Side-chain replacements in a minibinder against a PilZ domain protein

The site on this target, a PilZ domain-containing protein from unclassified Acidobacteriota, posed a problem of mixed chemistry. Its strands offered a largely hydrophobic surface, while the surrounding loops carried arginines, lysines and glutamates. A 70-residue helical minibinder had to cover the one while accommodating the charges of the other. All structures and outcomes described here were computed, by predicting each complex and evaluating its interface, and none was measured.

Target sequence: MAPTETPSGERRRSARTLQKVPVQVAGQGANGQAVNEAGEAVVISAHGALVKASAELRSGSEVELENTQTRQRARFRVIWATAKPLEGKWDMGVELQAGQAAPWAGA

Starting binder sequence: SSPSPKEIVENYIAIVRFDNFMLNPGKRPKASDMIRALEIFLKKVSDEKAKKYARKLKKYYEEMEELEAQ

Modelled complex:
Amino acid sequence: MAPTETPSGERRRSARTLQKVPVQVAGQGANGQAVNEAGEAVVISAHGALVKASAELRSGSEVELENTQTRQRARFRVIWATAKPLEGKWDMGVELQAGQAAPWAGA
Amino acid sequence: SSPSPKEIVENYIAIVRFDNFMLNPGKRPKASDMIRALEIFLKKVSDEKAKKYARKLKKYYEEMEELEAQ
Repeated sequence: MAPTETPSGERRRSARTLQKVPVQVAGQGANGQAVNEAGEAVVISAHGALVKASAELRSGSEVELENTQTRQRARFRVIWATAKPLEGKWDMGVELQAGQAAPWAGA
Repeated sequence: SSPSPKEIVENYIAIVRFDNFMLNPGKRPKASDMIRALEIFLKKVSDEKAKKYARKLKKYYEEMEELEAQ
């Protein structure tokens, strides 16, 4: 048996949910300036998210996301960030750092 | 509440973009992958307002692909 202990719930095996979560985004901009502004997670999972921000974040850097509805926060790493905005927003893919609980857990 | 035609397309692309990076850690989504996903959307979806927005978004990714090639 190649897989070992995995949760048996269908929602847990999907790994992601299309759910809009308002977040405060605190991290390092691609231009080296600090970023601390409102944004929105638009696809979430236990381990990562797709986030829309009003600034381009630096790929590889740490970013803190705070769910502004619950005040839960966690540290992520920016895996990639688009360099070309669409309607004033930059997408970024973020991955939850080890030992962190996703800020939308129990949502 | 039901998503608007624009939201339908945006949600579709958001899932495609998310899956690309989650299935391939460290890989950034390519504009060409987004273009292909939108072409599939345009062939399968009949809502003309959604299709109009999907064509607009496809042009955005075509421009991004040209920038990537430079």

The starting binder met the target through helix 1, the loop after it and helix 3. Each mutant was made from, and compared with, the best design so far, called the template.

1. The first mutant had methionine in place of both Ile15 and Phe21 in helix 1. Ile15 had rested against the target's Arg16 and Leu18, and Phe21 against its Trp80, Gly93 and Val94. The predicted effect was neutral, and the template was kept. Met15 additionally reached target Val43, while Met21 lost Val94, so a gain may have offset a loss.

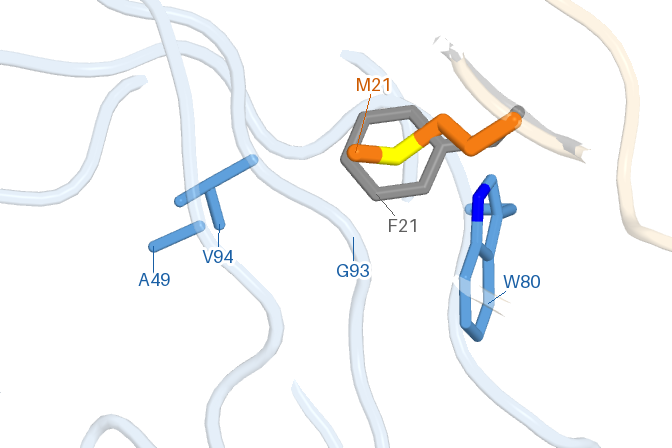
Methionine (orange) in place of Phe21 (gray), with target Ala49, Trp80, Gly93 and Val94 in blue. Throughout, dashed lines are the polar contacts of just the one model drawn; the text counts only contacts that most of the models share.

2. Tyrosine went in place of Lys6, which had formed a salt bridge with target Glu87, and arginine in place of Lys27, which had grazed target Trp80. This was a poorer predicted binder. Neither new residue held a steady target contact. Losing the salt bridge was the likelier cause, although the replacements were not tested separately.

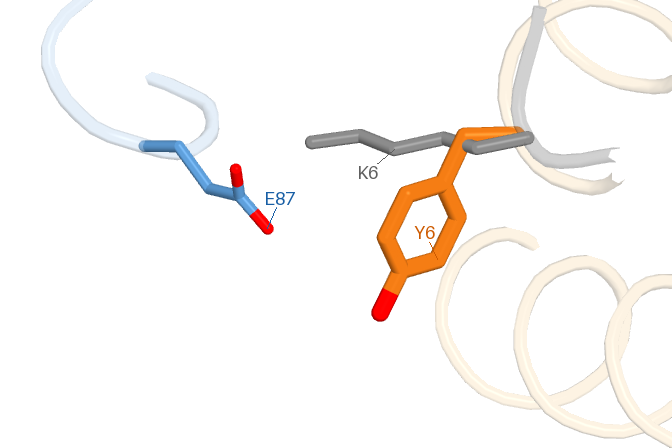
Tyrosine in place of Lys6, with target Glu87.

3. Glutamate was put in place of Met64, a helix 3 residue lying against target Lys84. The replacement was predicted to destabilize the complex. Glu64 touched target Ala83 and formed no salt bridge with the lysine, so it probably gave up nonpolar packing without finding a partner for its charge.

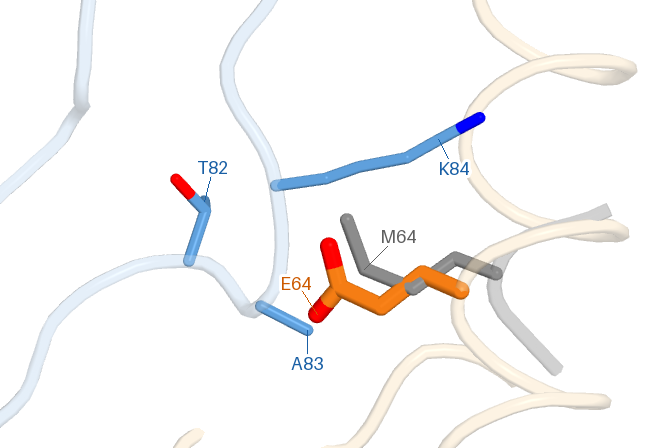
Glutamate in place of Met64, with target Thr82, Ala83 and Lys84.

4. This mutant carried aspartate in place of Tyr60, which had hydrogen-bonded to the backbone of target Lys84 and lain against both Lys84 and Leu86. The predicted effect was negative. Asp60 formed a salt bridge with Lys84 and still touched Leu86, while binder Arg28 came away from target Trp80. An exposed ion pair apparently could not make up for the ring and its hydrogen bond.

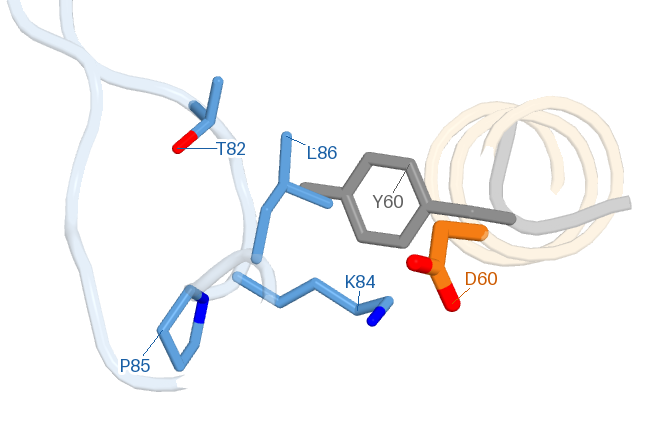
Aspartate in place of Tyr60, with target Lys84, Pro85 and Leu86.

5. Next came asparagine in place of Asp19, the salt-bridge partner of target Arg16. The result was a poorer predicted binder. Asn19 still hydrogen-bonded to the arginine, and because the amide is nearly the size of the acid, the missing charge was the likely cost.

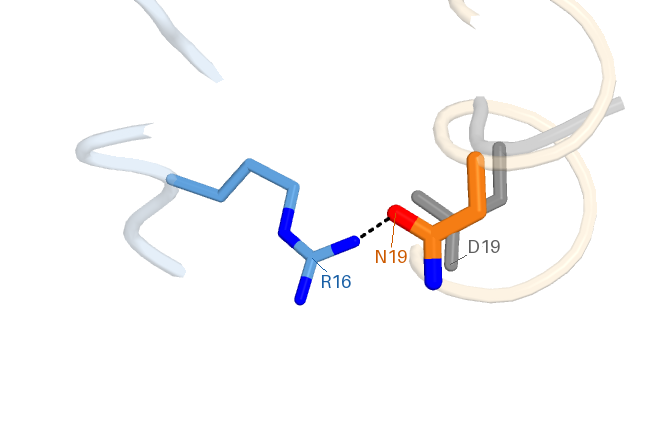
Asparagine in place of Asp19, with target Arg16.

6. Arginine was introduced in place of Asn11, which had touched the target's Leu18 and hydrogen-bonded to its Lys20. This was predicted to destabilize the complex. Arg11 kept the leucine contact but lost the hydrogen bond, plausibly because arginine cannot accept one from lysine and carries the same charge.

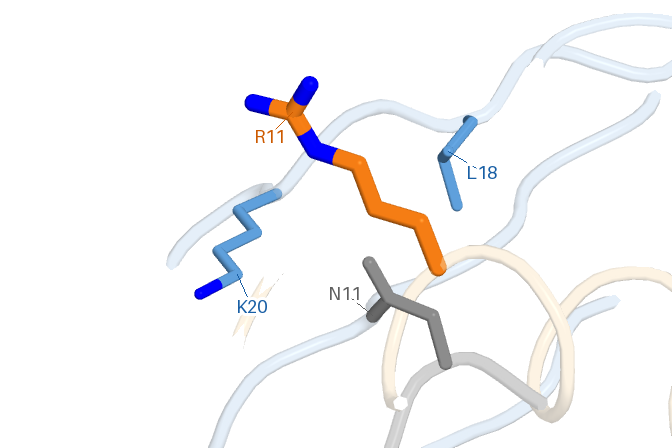
Arginine in place of Asn11, with target Leu18 and Lys20.

7. Tryptophan was tried in place of Met64, the methionine beside target Lys84. The predicted effect was strongly negative. The binder could not be placed reliably on the target, leaving no contacts to interpret. A rigid indole may have been too bulky for a space that suited a flexible chain.

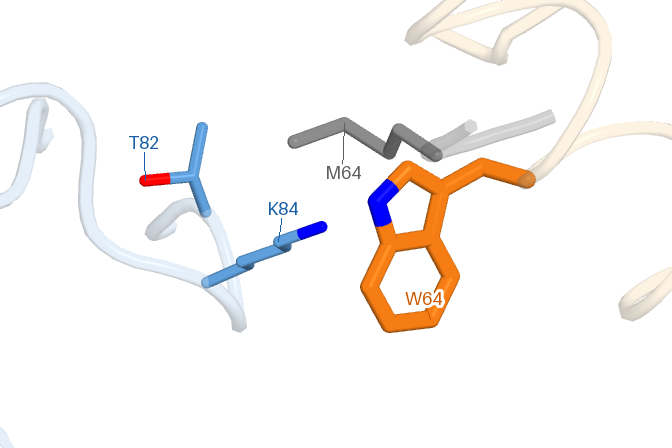
Tryptophan in place of Met64, with target Thr82 and Lys84.

8. Glutamate in place of Asp19 was combined with proline in place of Phe21. The aspartate had paired with target Arg16, and the ring had covered target Trp80, Gly93 and Val94. This was a far poorer predicted binder, with no dependable binding geometry. Proline tends to disrupt helices, but this mutant could not show which replacement was responsible.

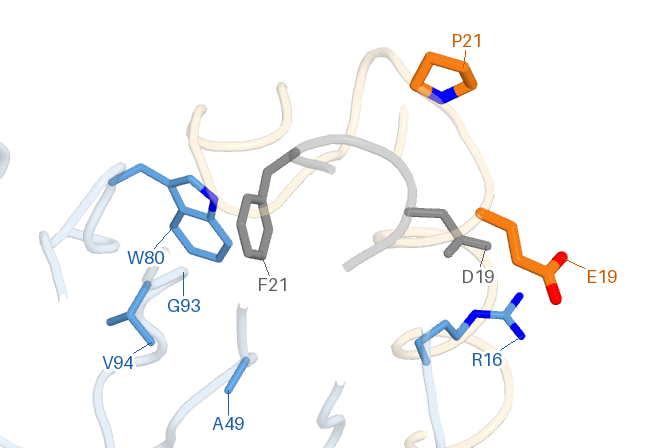
Proline in place of Phe21 and glutamate in place of Asp19, laid onto the template's pose, with target Arg16, Trp80, Gly93 and Val94.

9. Glutamate in place of Asp19, opposite target Arg16, was then tested alone. It was predicted to destabilize the complex severely, and the binder's position was again uncertain. A large loss therefore did not require the proline. Taken with the asparagine result, this suggested that the position needed both a negative charge and aspartate's short reach.

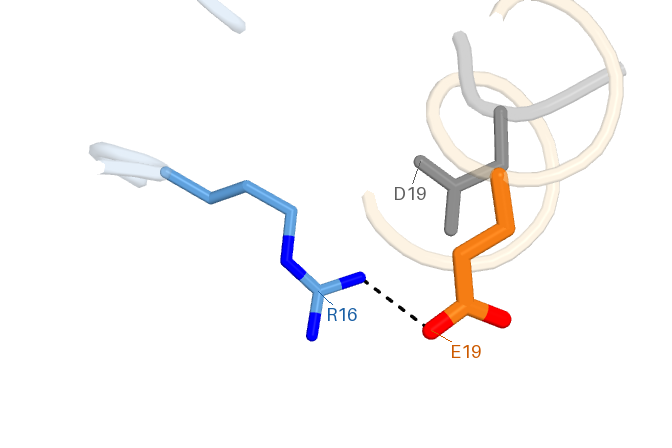
Glutamate in place of Asp19, with target Arg16.

10. Leucine went in place of Phe21, over target Trp80, Gly93 and Val94. The predicted effect was negative. Leu21 picked up target Ile79 but lost Val94. A branched chain may have fitted the flat surface around the glycine less well than a ring or a pliable methionine, though methionine had been tested only alongside another replacement.

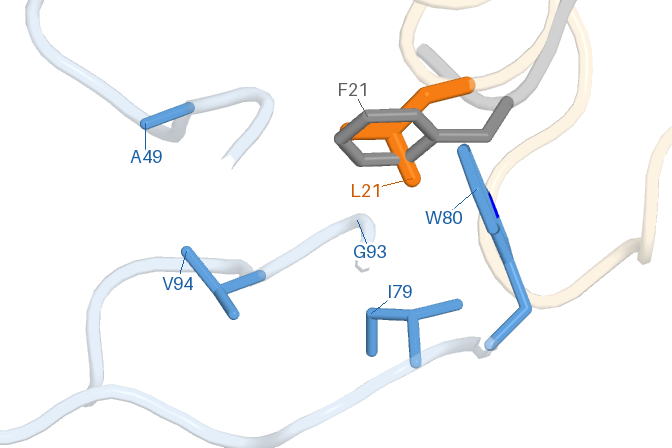
Leucine in place of Phe21, with target Ile79, Trp80, Gly93 and Val94.

11. Still working from the starting design, this mutant had glutamine in place of Arg17 and glutamate in place of Leu67. Arg17 had leaned on the target's Trp80 and formed a salt bridge with its Asp91, while Leu67 had touched its Lys84. The mutant was a better predicted binder and became the template. Gln17 hydrogen-bonded to Asp91 and met target Leu50, Glu67 scarcely reached Lys84, and binder Arg28 gained a hydrogen bond to the backbone of target Ala81. The contacts hinted that glutamine fitted the strands more neatly, but the gain could be assigned only to the pair.

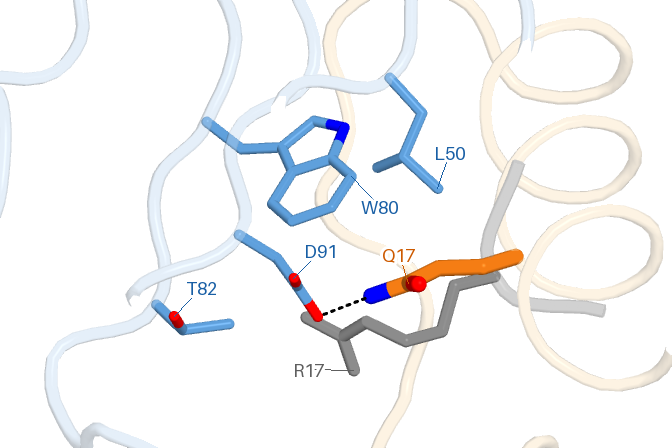
Glutamine in place of Arg17, with target Leu50, Trp80 and Asp91.

12. Leucine was put in place of Ala14, whose methyl group had only brushed target Val42, Val43 and Leu50. The predicted effect was large and negative. Leu14 contacted target Leu18, Val42 and Leu50, but the neighbouring binder Ile15 lost its contact with Val43. The alanine probably marked a point of close approach, where extra bulk disturbed the seating of the helix.

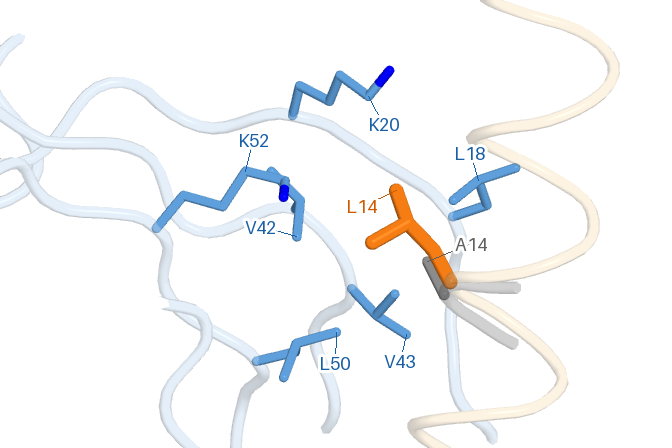
Leucine in place of Ala14, with target Leu18, Val42, Val43 and Leu50.

13. The binder's loop received lysine in place of Arg28, which had lain along target Trp80 and bonded to the backbone of target Ala81. The replacement was predicted to stabilize the complex and was carried forward. Lys28 stayed on the indole without the hydrogen bond. Either cation can sit favorably against an aromatic ring, and the contacts did not explain the preference.

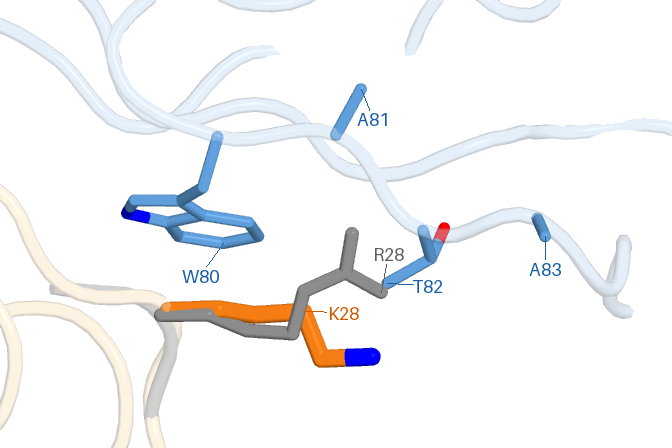
Lysine in place of Arg28, with target Trp80 and Ala81.

14. Tryptophan went in place of Phe21, which in this template touched target Ile79, Trp80, Gly93 and Val94. The predicted effect was positive, making this the new template. Trp21 kept the same partners, although binder Phe18 lost contact with target Gly48 and Leu50. Since glycine leaves room above a strand, the broader ring probably filled this shallow patch more completely, in keeping with leucine's poorer showing.

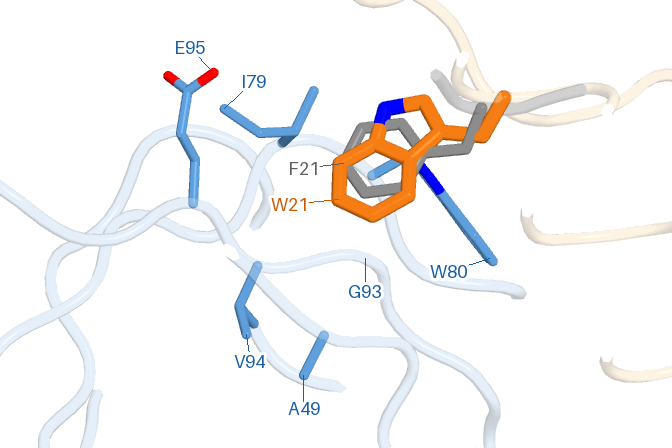
Tryptophan in place of Phe21, with target Ile79, Trp80, Gly93 and Val94.

15. Phenylalanine in place of Trp21 was paired with proline in place of Lys28. Both old residues had contacted target Trp80, and Trp21 also its neighbours Ile79, Gly93 and Val94. A far poorer predicted binder resulted. Both new residues still touched Trp80, but Phe21 missed Val94. The loss exceeded what undoing the previous step would suggest, so proline probably contributed, by removing the charge or constraining the loop.

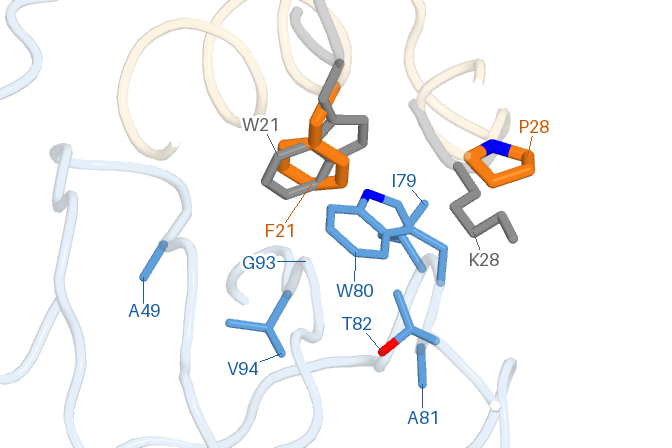
Phenylalanine in place of Trp21 and proline in place of Lys28, with target Ile79, Trp80, Gly93 and Val94.

16. Helix 3 received leucine in place of Tyr60 and aspartate in place of Met64. Tyr60 had engaged target Lys84 and Leu86, and Met64 now rested on target Thr82. Together the replacements were predicted to destabilize the complex greatly. Leu60 retained only Leu86, losing the backbone hydrogen bond, and Asp64 hardly met Lys84. A new salt bridge from binder Glu67 to Lys84 did not compensate. As in mutants 3 and 4, this target loop seemed to favor the original packing over added acids.

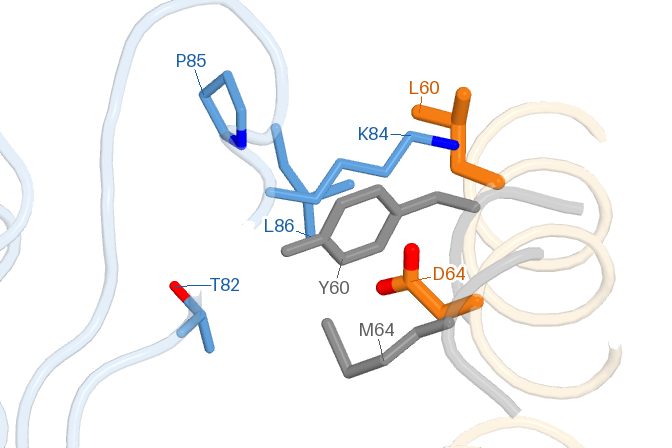
Leucine in place of Tyr60 and aspartate in place of Met64, with target Thr82, Lys84 and Leu86.

17. Alanine was tried in place of Val16, which had made no lasting contact with the target. Predicted binding was essentially unchanged, and the valine stayed. Ala16 was likewise out of reach, which presumably explained the tolerance.

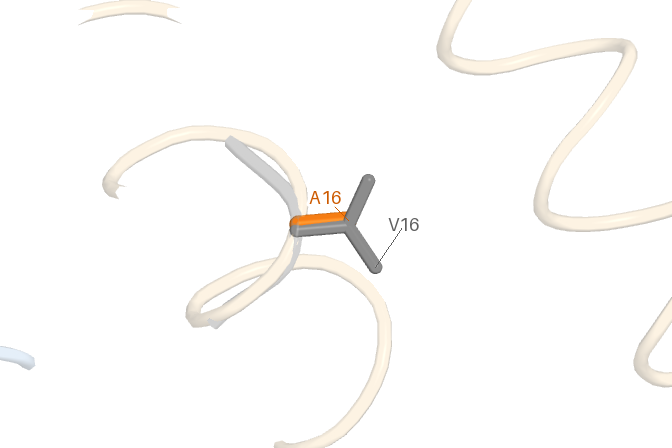
Alanine in place of Val16, with no target residue near enough to draw.

18. This mutant had aspartate in place of Ile15 and glutamate in place of Pro25. Ile15 had nestled among target Arg16, Leu18 and Val43, whereas Pro25 had skimmed target Arg13 and Ile79. The predicted effect was negative. Asp15 exchanged that packing for a salt bridge with Arg16, and Glu25 found no steady partner. Lost hydrophobic contact was a likely cause, though the altered loop may have shared in it.

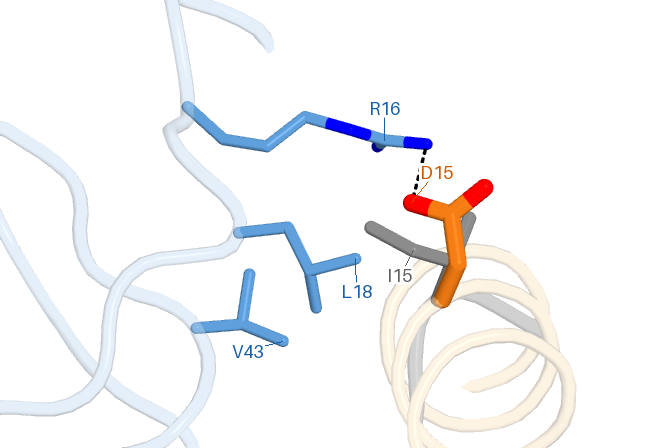
Aspartate in place of Ile15, with target Arg16, Leu18 and Val43.

19. Leucine went in place of Gly26, a loop residue in glancing contact with target Ile79. This was neither a better nor a poorer predicted binder, and the template was retained. Leu26 also only brushed Ile79, so its side chain apparently added little, although binder Gln17 gained contact with target Trp80.

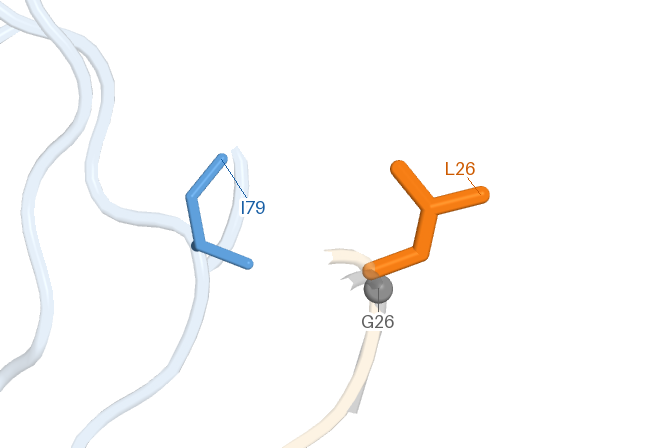
Leucine in place of Gly26, with target Ile79.

The best design overall was mutant 14, with glutamine in place of Arg17, tryptophan in place of Phe21, lysine in place of Arg28 and glutamate in place of Leu67. It was a far better predicted binder than the starting design, and its interface was modelled with confidence.

Final binder sequence: SSPSPKEIVENYIAIVQFDNWMLNPGKKPKASDMIRALEIFLKKVSDEKAKKYARKLKKYYEEMEEEEAQ

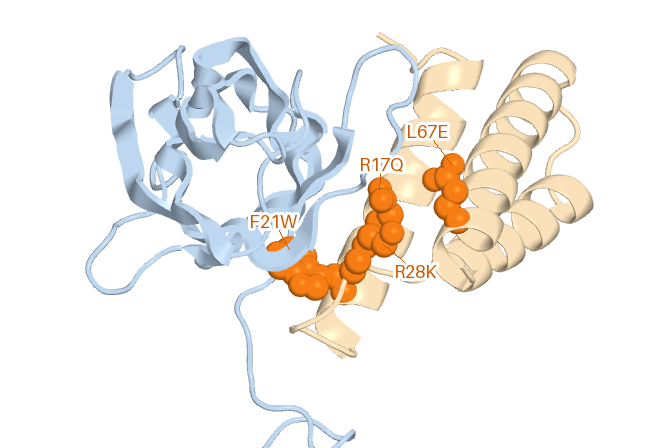
The final complex, with the target pale blue, the binder pale orange and the side chains that differ from the start as orange spheres.

At the centre of the site, the predictions favored a broad aromatic ring at binder position 21, over target Trp80 and Gly93, with a small residue at 14 and a nonpolar one at 15. Binder Phe18 also lay in this patch but was never varied. Lysine was preferred at position 28, against Trp80, and glutamine at 17 was favored in combination with glutamate at 67.

Around the rim, the predictions favored specific polar partners: binder Asp19 for target Arg16, Asn11 for target Lys20 and probably Lys6 for target Glu87. Tyr60 and Met64 of the binder best suited the target loop around Lys84. The changes to avoid, by these predictions, were added bulk at binder positions 14 and 64, a longer or uncharged side chain at 19, probably proline at 28, and acids in place of packing residues, even where they formed a new salt bridge.